The target, an HTH marR-type domain-containing protein from Mycobacteriales, poses a problem of mixed chemistry: its largely helical site sets aromatic and aliphatic side chains among arginines and acidic residues. A binder has to cover nonpolar surface while accommodating the charges beside it.

Target sequence: MSEDHEPWQSPVHRDLVAELLRMSRRKGLLPPSVGLEKSAFAILWVLSDGRPRTLRQLTEELELEQSTVNRQVNAAIKHGYLERFEVEDSLSKLIRPTDAGREAFRRDGLLRAERLEQVFADLAPGSPEALLHELRAFNDAYERTQDRHGAGQRDSKSDQRFKRGMV

Starting nanobody (VHH) sequence: QVKLEESGGGLVQAGGSLRLSCAASGSVSKIFDMGWFRQAPGKEREFVADIFRNPDWPYYADSVKGRFTIYRDNYKNTVYLQMNSLKPEDTAVYYCNAIVVRGSQHYWGQGTQVTVSS

Computed backbone of the complex, before any changes:
């Protein structure tokens, strides 16, 4: 008897991929005219640990094409959320948030939190906690299996930033 | 709905250190940000530092950068302000502030006096 099962055809697998795409295609929890664009939010999230980045470093952390990240950075600079500055004895410029960028990130976060509360209120009690638990387990498993192939090594940035709070 | 209690103020000589604490109670799950403001006699209240939640993103007024550190206790609803290299200009009443999710409402503590003698 030969093996004839193709596990990638599982209905759960297809349904999970469909839900991930559904979330990915959403423009966000807020109308576009109110909140930050997804790209600006993602860049500001990376920079929130207080460490400025080169374009190359941002590209690596965002896992996008460098030309895409360059356009996103330039757009965020034009909106006043980011700035470039020079490093002594280096040809590479660094990128950091402005005060306006940090404030926009805070304002967007408050509005998204309010929206998320509305969504959670429509769910059964305990559902937000269960969703968090399963998403965390999924991400942890994904990272463990990716690390076996020598792919990037990343620690939780929030815990490290808190413990090191000083520059 | 949210109550903030500050502690840790006092009298200290210039160059000294103090740590302020702000413990939140009540509807703490709704708290989005916590931070510190201060008011010297005859002056307007001014921003000192705040810290966003998830990710933790501290931010400081220019006058305190490098001397003050704000951080959160993950297991308590408490934020701290570690103040090092204190100067007479830091003398003020320090107020804890919290912003909650619904309506971006601000809550304030009663204030704690910090006095830095030269």
């Amino acid at each position: 008897m030969s093996e004839d099962h193709e596990p990638w055809q599982s209905p759960v697998h297809r349904d999970l991929v469909a839900e991930l795409l559904r979330m990915s295609r959403r423009k966000g929890l807020l109308p576009p005219s109110v909140g930050l664009e997804k790209s600006a939010f993602a860049i500001l999230w990376v920079l929130s640990d207080g460490r400025p980045r080169t374009l190359r470093q941002l590209t690596e952390e965002l896992e996008l094409e460098q030309s895409t990240v360059n356009r996103q950075v330039n757009a965020a600079i034009k909106h006043g959320y980011l700035e470039r500055f020079e490093v002594e004895d280096s040809l590479s410029k660094l990128i950091r948030p402005t005060d306006a960028g940090r404030e926009a990130f805070r304002r967007d976060g408050l509005l998204r939190a309010e929206r998320l509360e509305q969504v959670f209120a429509d769910l059964a009690p305990g559902s937000p906690e269960a969703l968090l638990h399963e998403l965390r387990a999924f991400n942890d498993a994904y990272e463990r299996t990716q690390d076996r192939h020598g792919a990037g090594q990343r620690d939780s940035k929030s815990d490290q930033r808190f413990k090191r709070g000083m520059v | 709905q949210v109550k903030l209690e500050e502690s840790g103020g006092g009298l200290v000589q210039a160059g000294g250190s103090l740590r302020l604490s702000c413990a939140a109670s009540g509807s703490v799950s709704k708290i989005f940000d916590m931070g510190w403001f201060r008011q010297a006699p005859g002056k307007e209240r001014e921003f000192v530092a705040d810290i966003f939640r998830n990710p933790d993103w501290p931010y400081y007024a220019d006058s305190v950068k490098g001397r003050f550190t704000i951080y959160r206790d993950n297991y308590k609803n408490t934020v701290y302000l570690q103040m090092n290299s204190l100067k007479p200009e830091d003398t003020a009443v320090y107020y804890c502030n919290a912003i909650v999710v619904r309506g971006s409402q601000h809550y304030w503590g009663q204030g704690t006096q910090v006095t830095v003698s030269s």

Every structure and binding effect here is a prediction model's presumably sensible guess, not a measurement. Numbering runs sequentially along each chain rather than by an antibody scheme. Each design is built from and compared with the baseline, the best design so far.

## Design 1

Q: What does P55A do in CDR2?

A: It gives a poorer predicted binder. The binder's Pro55 rests against the target's Trp45 and Phe105, and with alanine the complex cannot be modelled reliably. A lone methyl group may cover too little of these rings.

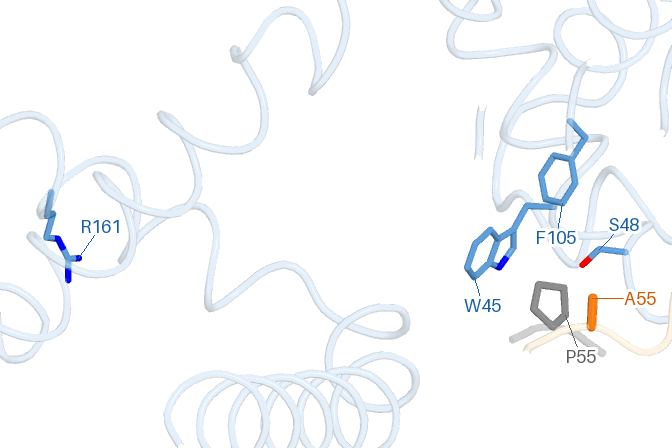
P55A near target Trp45, Ser48 and Phe105, with the old side chain gray, the new one orange and target residues blue. Dashes in these pictures mark polar contacts in a single prediction; the text goes by what most predictions agree on, which may be fewer bonds.

## Design 2

Q: How does P58Y + S104T, in CDR2 and CDR3, fare?

A: The calculation strongly disfavors it. In the baseline, Pro58 only grazes target Arg102, as Ser104 does target Leu110 and Glu114. The variant finds no dependable binding position, perhaps because proline shapes the loop, although neither substitution is tested alone.

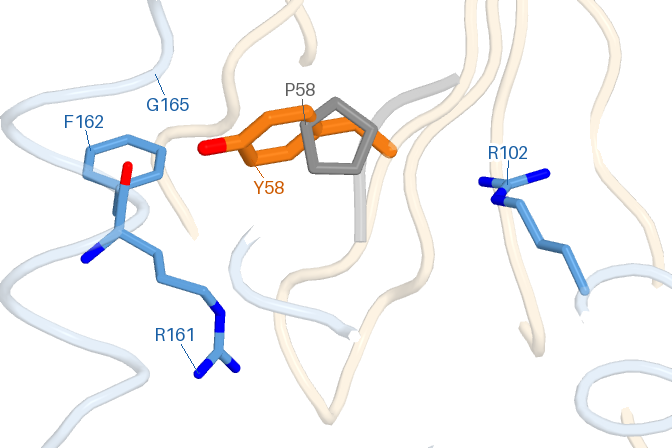
P58Y laid onto the baseline pose, near target Arg102, Arg161 and Phe162.

## Design 3

Q: What follows from F32R + N54V, in CDR1 and CDR2?

A: The result is a far poorer predicted binder, with no trustworthy placement. The binder's Phe32 lies against target Arg106, Gly109 and Leu110, while Asn54 skims target Trp45. Trading a nonpolar ring for a positive charge beside Arg106 is a plausible cause, though valine may contribute.

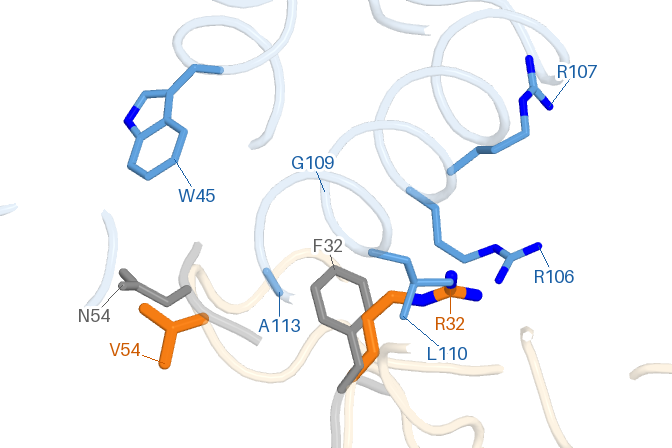
F32R + N54V laid onto the baseline pose, near target Trp45, Arg106, Gly109 and Leu110.

## Design 4

Q: What happens with D50E + W57Q in CDR2?

A: This pair is heavily disfavored by the calculation. The binder's Asp50 forms a salt bridge with target Arg102. Its Trp57 contacts target Leu44, Ser48, Pro97, Arg102 and Phe105, with a backbone hydrogen bond to Arg102. The variant's placement is uncertain: glutamine probably cannot replace the broad indole, and the longer glutamate may misalign the charge pair.

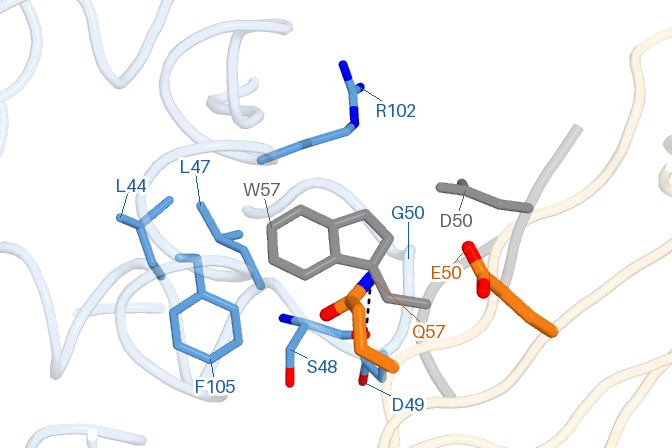
D50E + W57Q with target Leu44, Ser48, Arg102 and Phe105.

## Design 5

Q: How does N54G + W57F compare in the same loop?

A: It is a poorer predicted binder, and no reliable complex emerges. Phenylalanine is aromatic but may be too small to reach from target Leu44 to Phe105 as Trp57 does. Glycine removes a side chain near target Trp45 and could also loosen the loop.

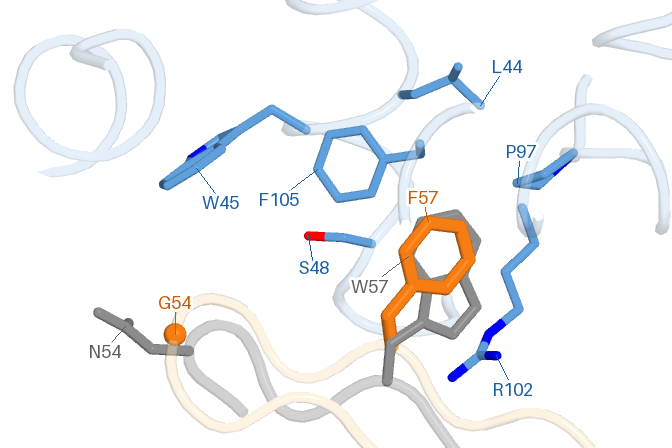
N54G + W57F with target Leu44, Trp45, Pro97 and Phe105.

## Design 6

Q: What do two leucines, P55L + P58L, do to CDR2?

A: They make a much poorer predicted binder, with no settled position on the target. Leucine could crowd target Trp45 and Phe105 where Pro55 fits, or replacing Pro58 could disturb the backbone near target Arg102.

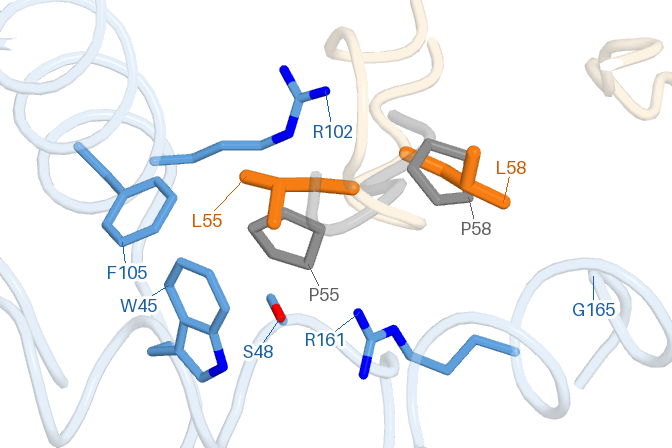
P55L + P58L laid onto the baseline pose, near target Trp45, Arg102 and Phe105.

## Design 7

Q: What is the effect of F52L + D56N in CDR2?

A: The calculation favors it, and it becomes the baseline. Leu52 meets the same target residues as phenylalanine (Arg102, Phe105 and Arg106), and Asn56, like aspartate, just brushes target Ser48. Elsewhere, the binder's Pro55 gains contact with target Ser48, and its Val101 with target Glu117. A smaller residue 52 may let the nanobody settle closer, but the charge removed at 56 could also matter.

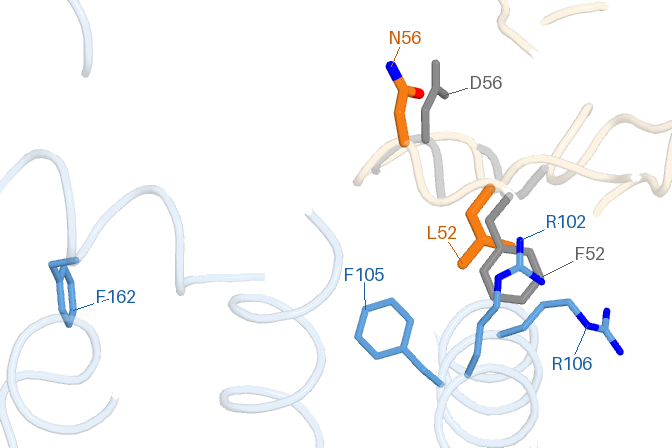
F52L + D56N with target Arg102, Phe105 and Arg106.

## Design 8

Q: Where does P58L + V101I, in CDR2 and CDR3, lead?

A: It is strongly disfavored by the calculation, which cannot place it with confidence. The binder's Val101 sits against target Ala113, Glu114 and Glu117, where isoleucine may be too bulky. Pro58 hardly meets target Arg102, yet each design replacing it fares far worse, suggesting a structural role.

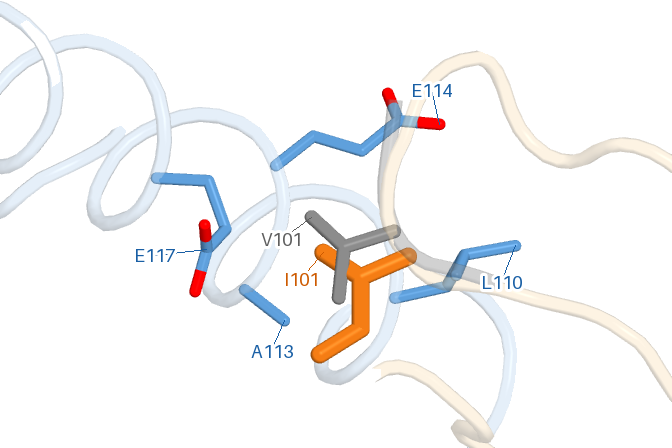
V101I with target Leu110, Ala113, Glu114 and Glu117.

## Design 9

Q: How does F32Y + N54I + P55V + Y59G, across CDR1 and CDR2, turn out?

A: It is a better predicted binder, and all four substitutions carry forward. Tyr32 keeps the ring's contacts with target Gly109, Leu110 and Ala113, also touches Arg106, and hydrogen-bonds to the backbones of Arg106 and Leu110. Ile54 leans on target Trp45, which asparagine scarcely reaches, and Val55 retains proline's contacts with target Trp45, Ser48 and Phe105.

Gly59 gives up tyrosine's hydrogen bond to target Asp99 and most contact with target Arg102, while the binder's Asp50 and Pro58 gain backbone hydrogen bonds to that arginine. Fuller coverage of Trp45 and more room for Arg102 may both help, but no single substitution can take the credit.

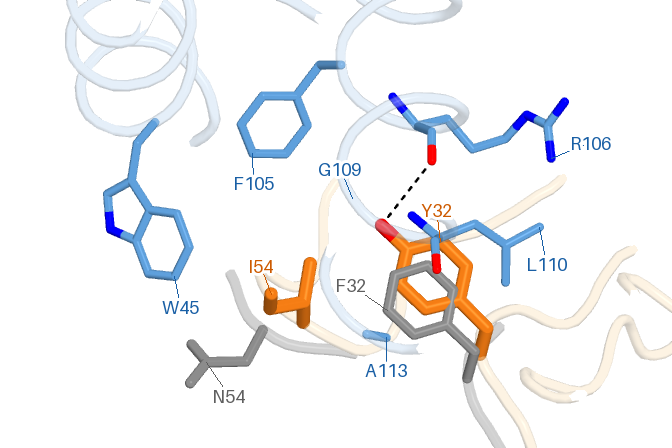
F32Y + N54I with target Trp45, Arg106, Leu110 and Ala113.

## Design 10

Q: What does R53M change in CDR2?

A: It is favored by the calculation and joins the baseline. Neither arginine nor methionine touches the target consistently here, so the contacts do not explain the gain.

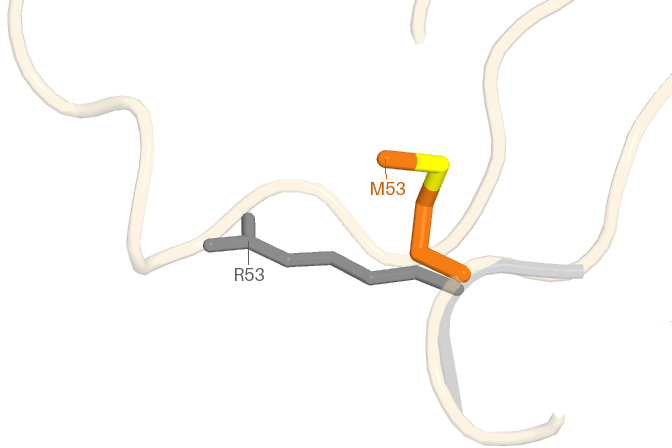
R53M, with no target residue close enough to be drawn.

## Design 11

Q: What comes of D33L in CDR1?

A: Predicted binding is essentially unchanged, so the baseline keeps Asp33. Leucine replaces a salt bridge to target Arg106 with packing against it, and the binder's Tyr32 loses contact with target Ala113. That salt bridge appears dispensable.

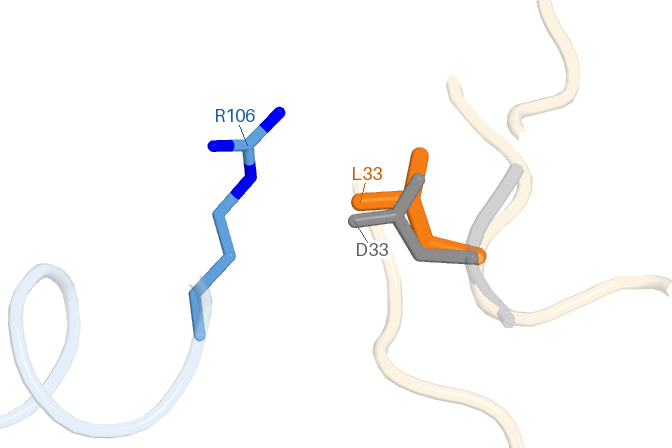
D33L with target Arg106.

## Design 12

Q: How does Y32F + L52I, in CDR1 and CDR2, compare?

A: It yields a better predicted binder and the new baseline. Phe32 still covers target Arg106, Gly109, Leu110 and Ala113, without tyrosine's hydrogen bond to the Leu110 backbone. Ile52 keeps leucine's target partners, Arg102, Phe105 and Arg106, while the binder's Asp33 loses its salt bridge. Isoleucine's shape may fit better, but the contacts give no clear explanation.

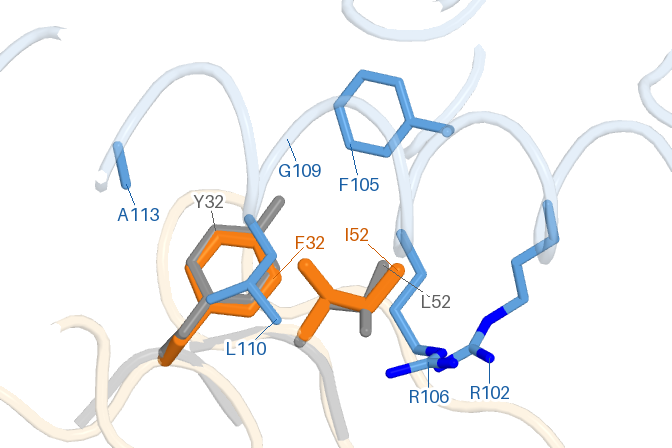
Y32F + L52I with target Arg102, Phe105, Arg106 and Leu110.

## Design 13

Q: What happens with I52R in CDR2?

A: The calculation sharply disfavors it and finds no convincing complex. The binder's Ile52 lies against target Arg102, Phe105 and Arg106, so an arginine there probably faces repulsion as well as a poor fit.

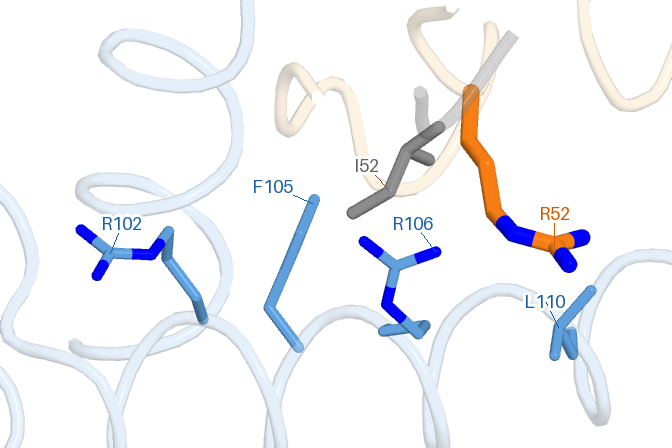
I52R with target Arg102, Phe105 and Arg106.

## Design 14

Q: What does I52F + G59D do in CDR2?

A: It produces a far poorer predicted binder. Phe52 keeps isoleucine's partners, and Asp59 makes a salt bridge with target Arg102, which glycine only skims. The binder's Asp33 again pairs with target Arg106, and its Lys30 touches target Glu117. However, its Asp50 and Pro58 lose their backbone hydrogen bonds to Arg102, and its Phe32 leaves target Ala113. Added bulk at either position may upset the fit around Arg102 by more than the salt bridges repay.

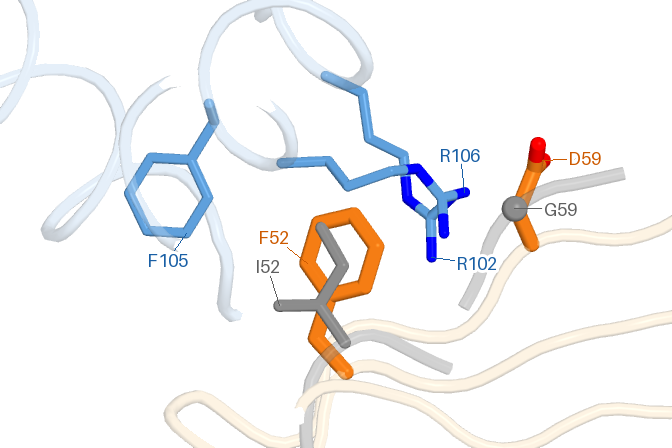
I52F + G59D with target Arg102, Phe105 and Arg106.

## Design 15

Q: How does I99P + S104A in CDR3 fare?

A: It is disfavored by the calculation. Pro99 presses against target Leu110, which isoleucine only grazes, and the binder's Asp33 regains its salt bridge to target Arg106. Ala104, however, loses both of serine's hydrogen bonds to target Glu114. That loss, or proline's constraint on the backbone, may be responsible.

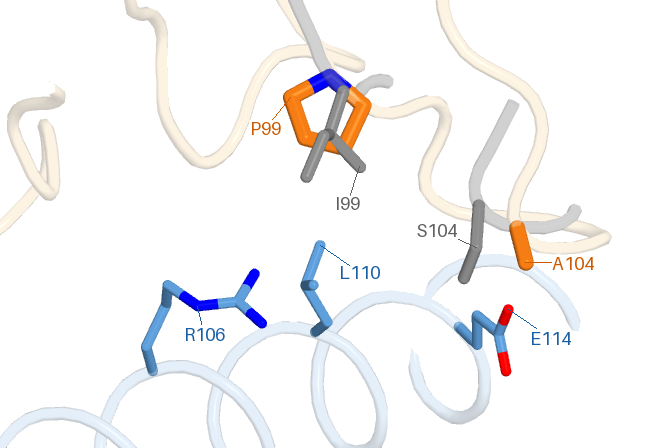
I99P + S104A with target Arg106, Leu110 and Glu114.

## What the predictions favor

Design 12 is the best overall, a far better predicted binder than the start, with a confidently modelled interface. It carries F52I + R53M + N54I + P55V + D56N + Y59G.

Final sequence: QVKLEESGGGLVQAGGSLRLSCAASGSVSKIFDMGWFRQAPGKEREFVADIIMIVNWPGYADSVKGRFTIYRDNYKNTVYLQMNSLKPEDTAVYYCNAIVVRGSQHYWGQGTQVTVSS

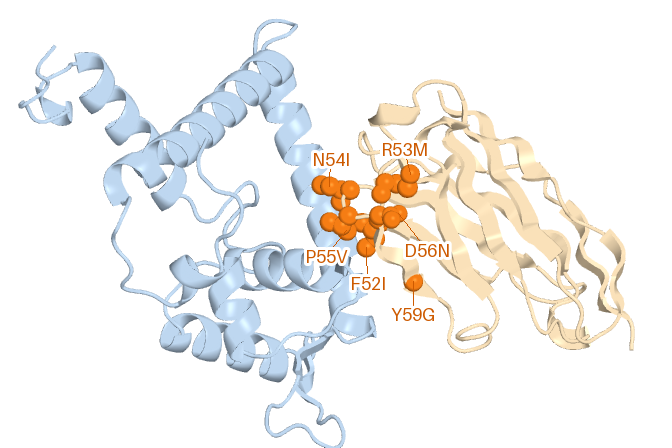
The whole final complex, with the target pale blue, the binder pale orange and side chains that differ from the start as orange spheres.

The predictions favor a nonpolar CDR2 face: a broad Trp57 across target Leu44, Pro97 and Phe105, a branched aliphatic residue at 52 against target Phe105 and its flanking arginines, and Ile54 and Val55 over target Trp45. Target Arg102 is held by the binder's acidic Asp50 and the Pro58 backbone, with Gly59 apparently leaving room.

Further along the site, they favor an aromatic ring at binder position 32 over target Gly109 and Leu110, a compact Val101 against target Ala113, and a hydrogen-bonding Ser104 beside target Glu114. In the nanobody framework, Lys65 pairs with target Asp99, although Asp62 puts a like charge nearby.

The calculation disfavors arginine at binder position 52 and alanine at 55. With less certainty, because these come in combinations, it also disfavors arginine at 32, a smaller residue at 57, replacing Pro58, and gaining salt bridges at the expense of the hydrogen bonds around target Arg102.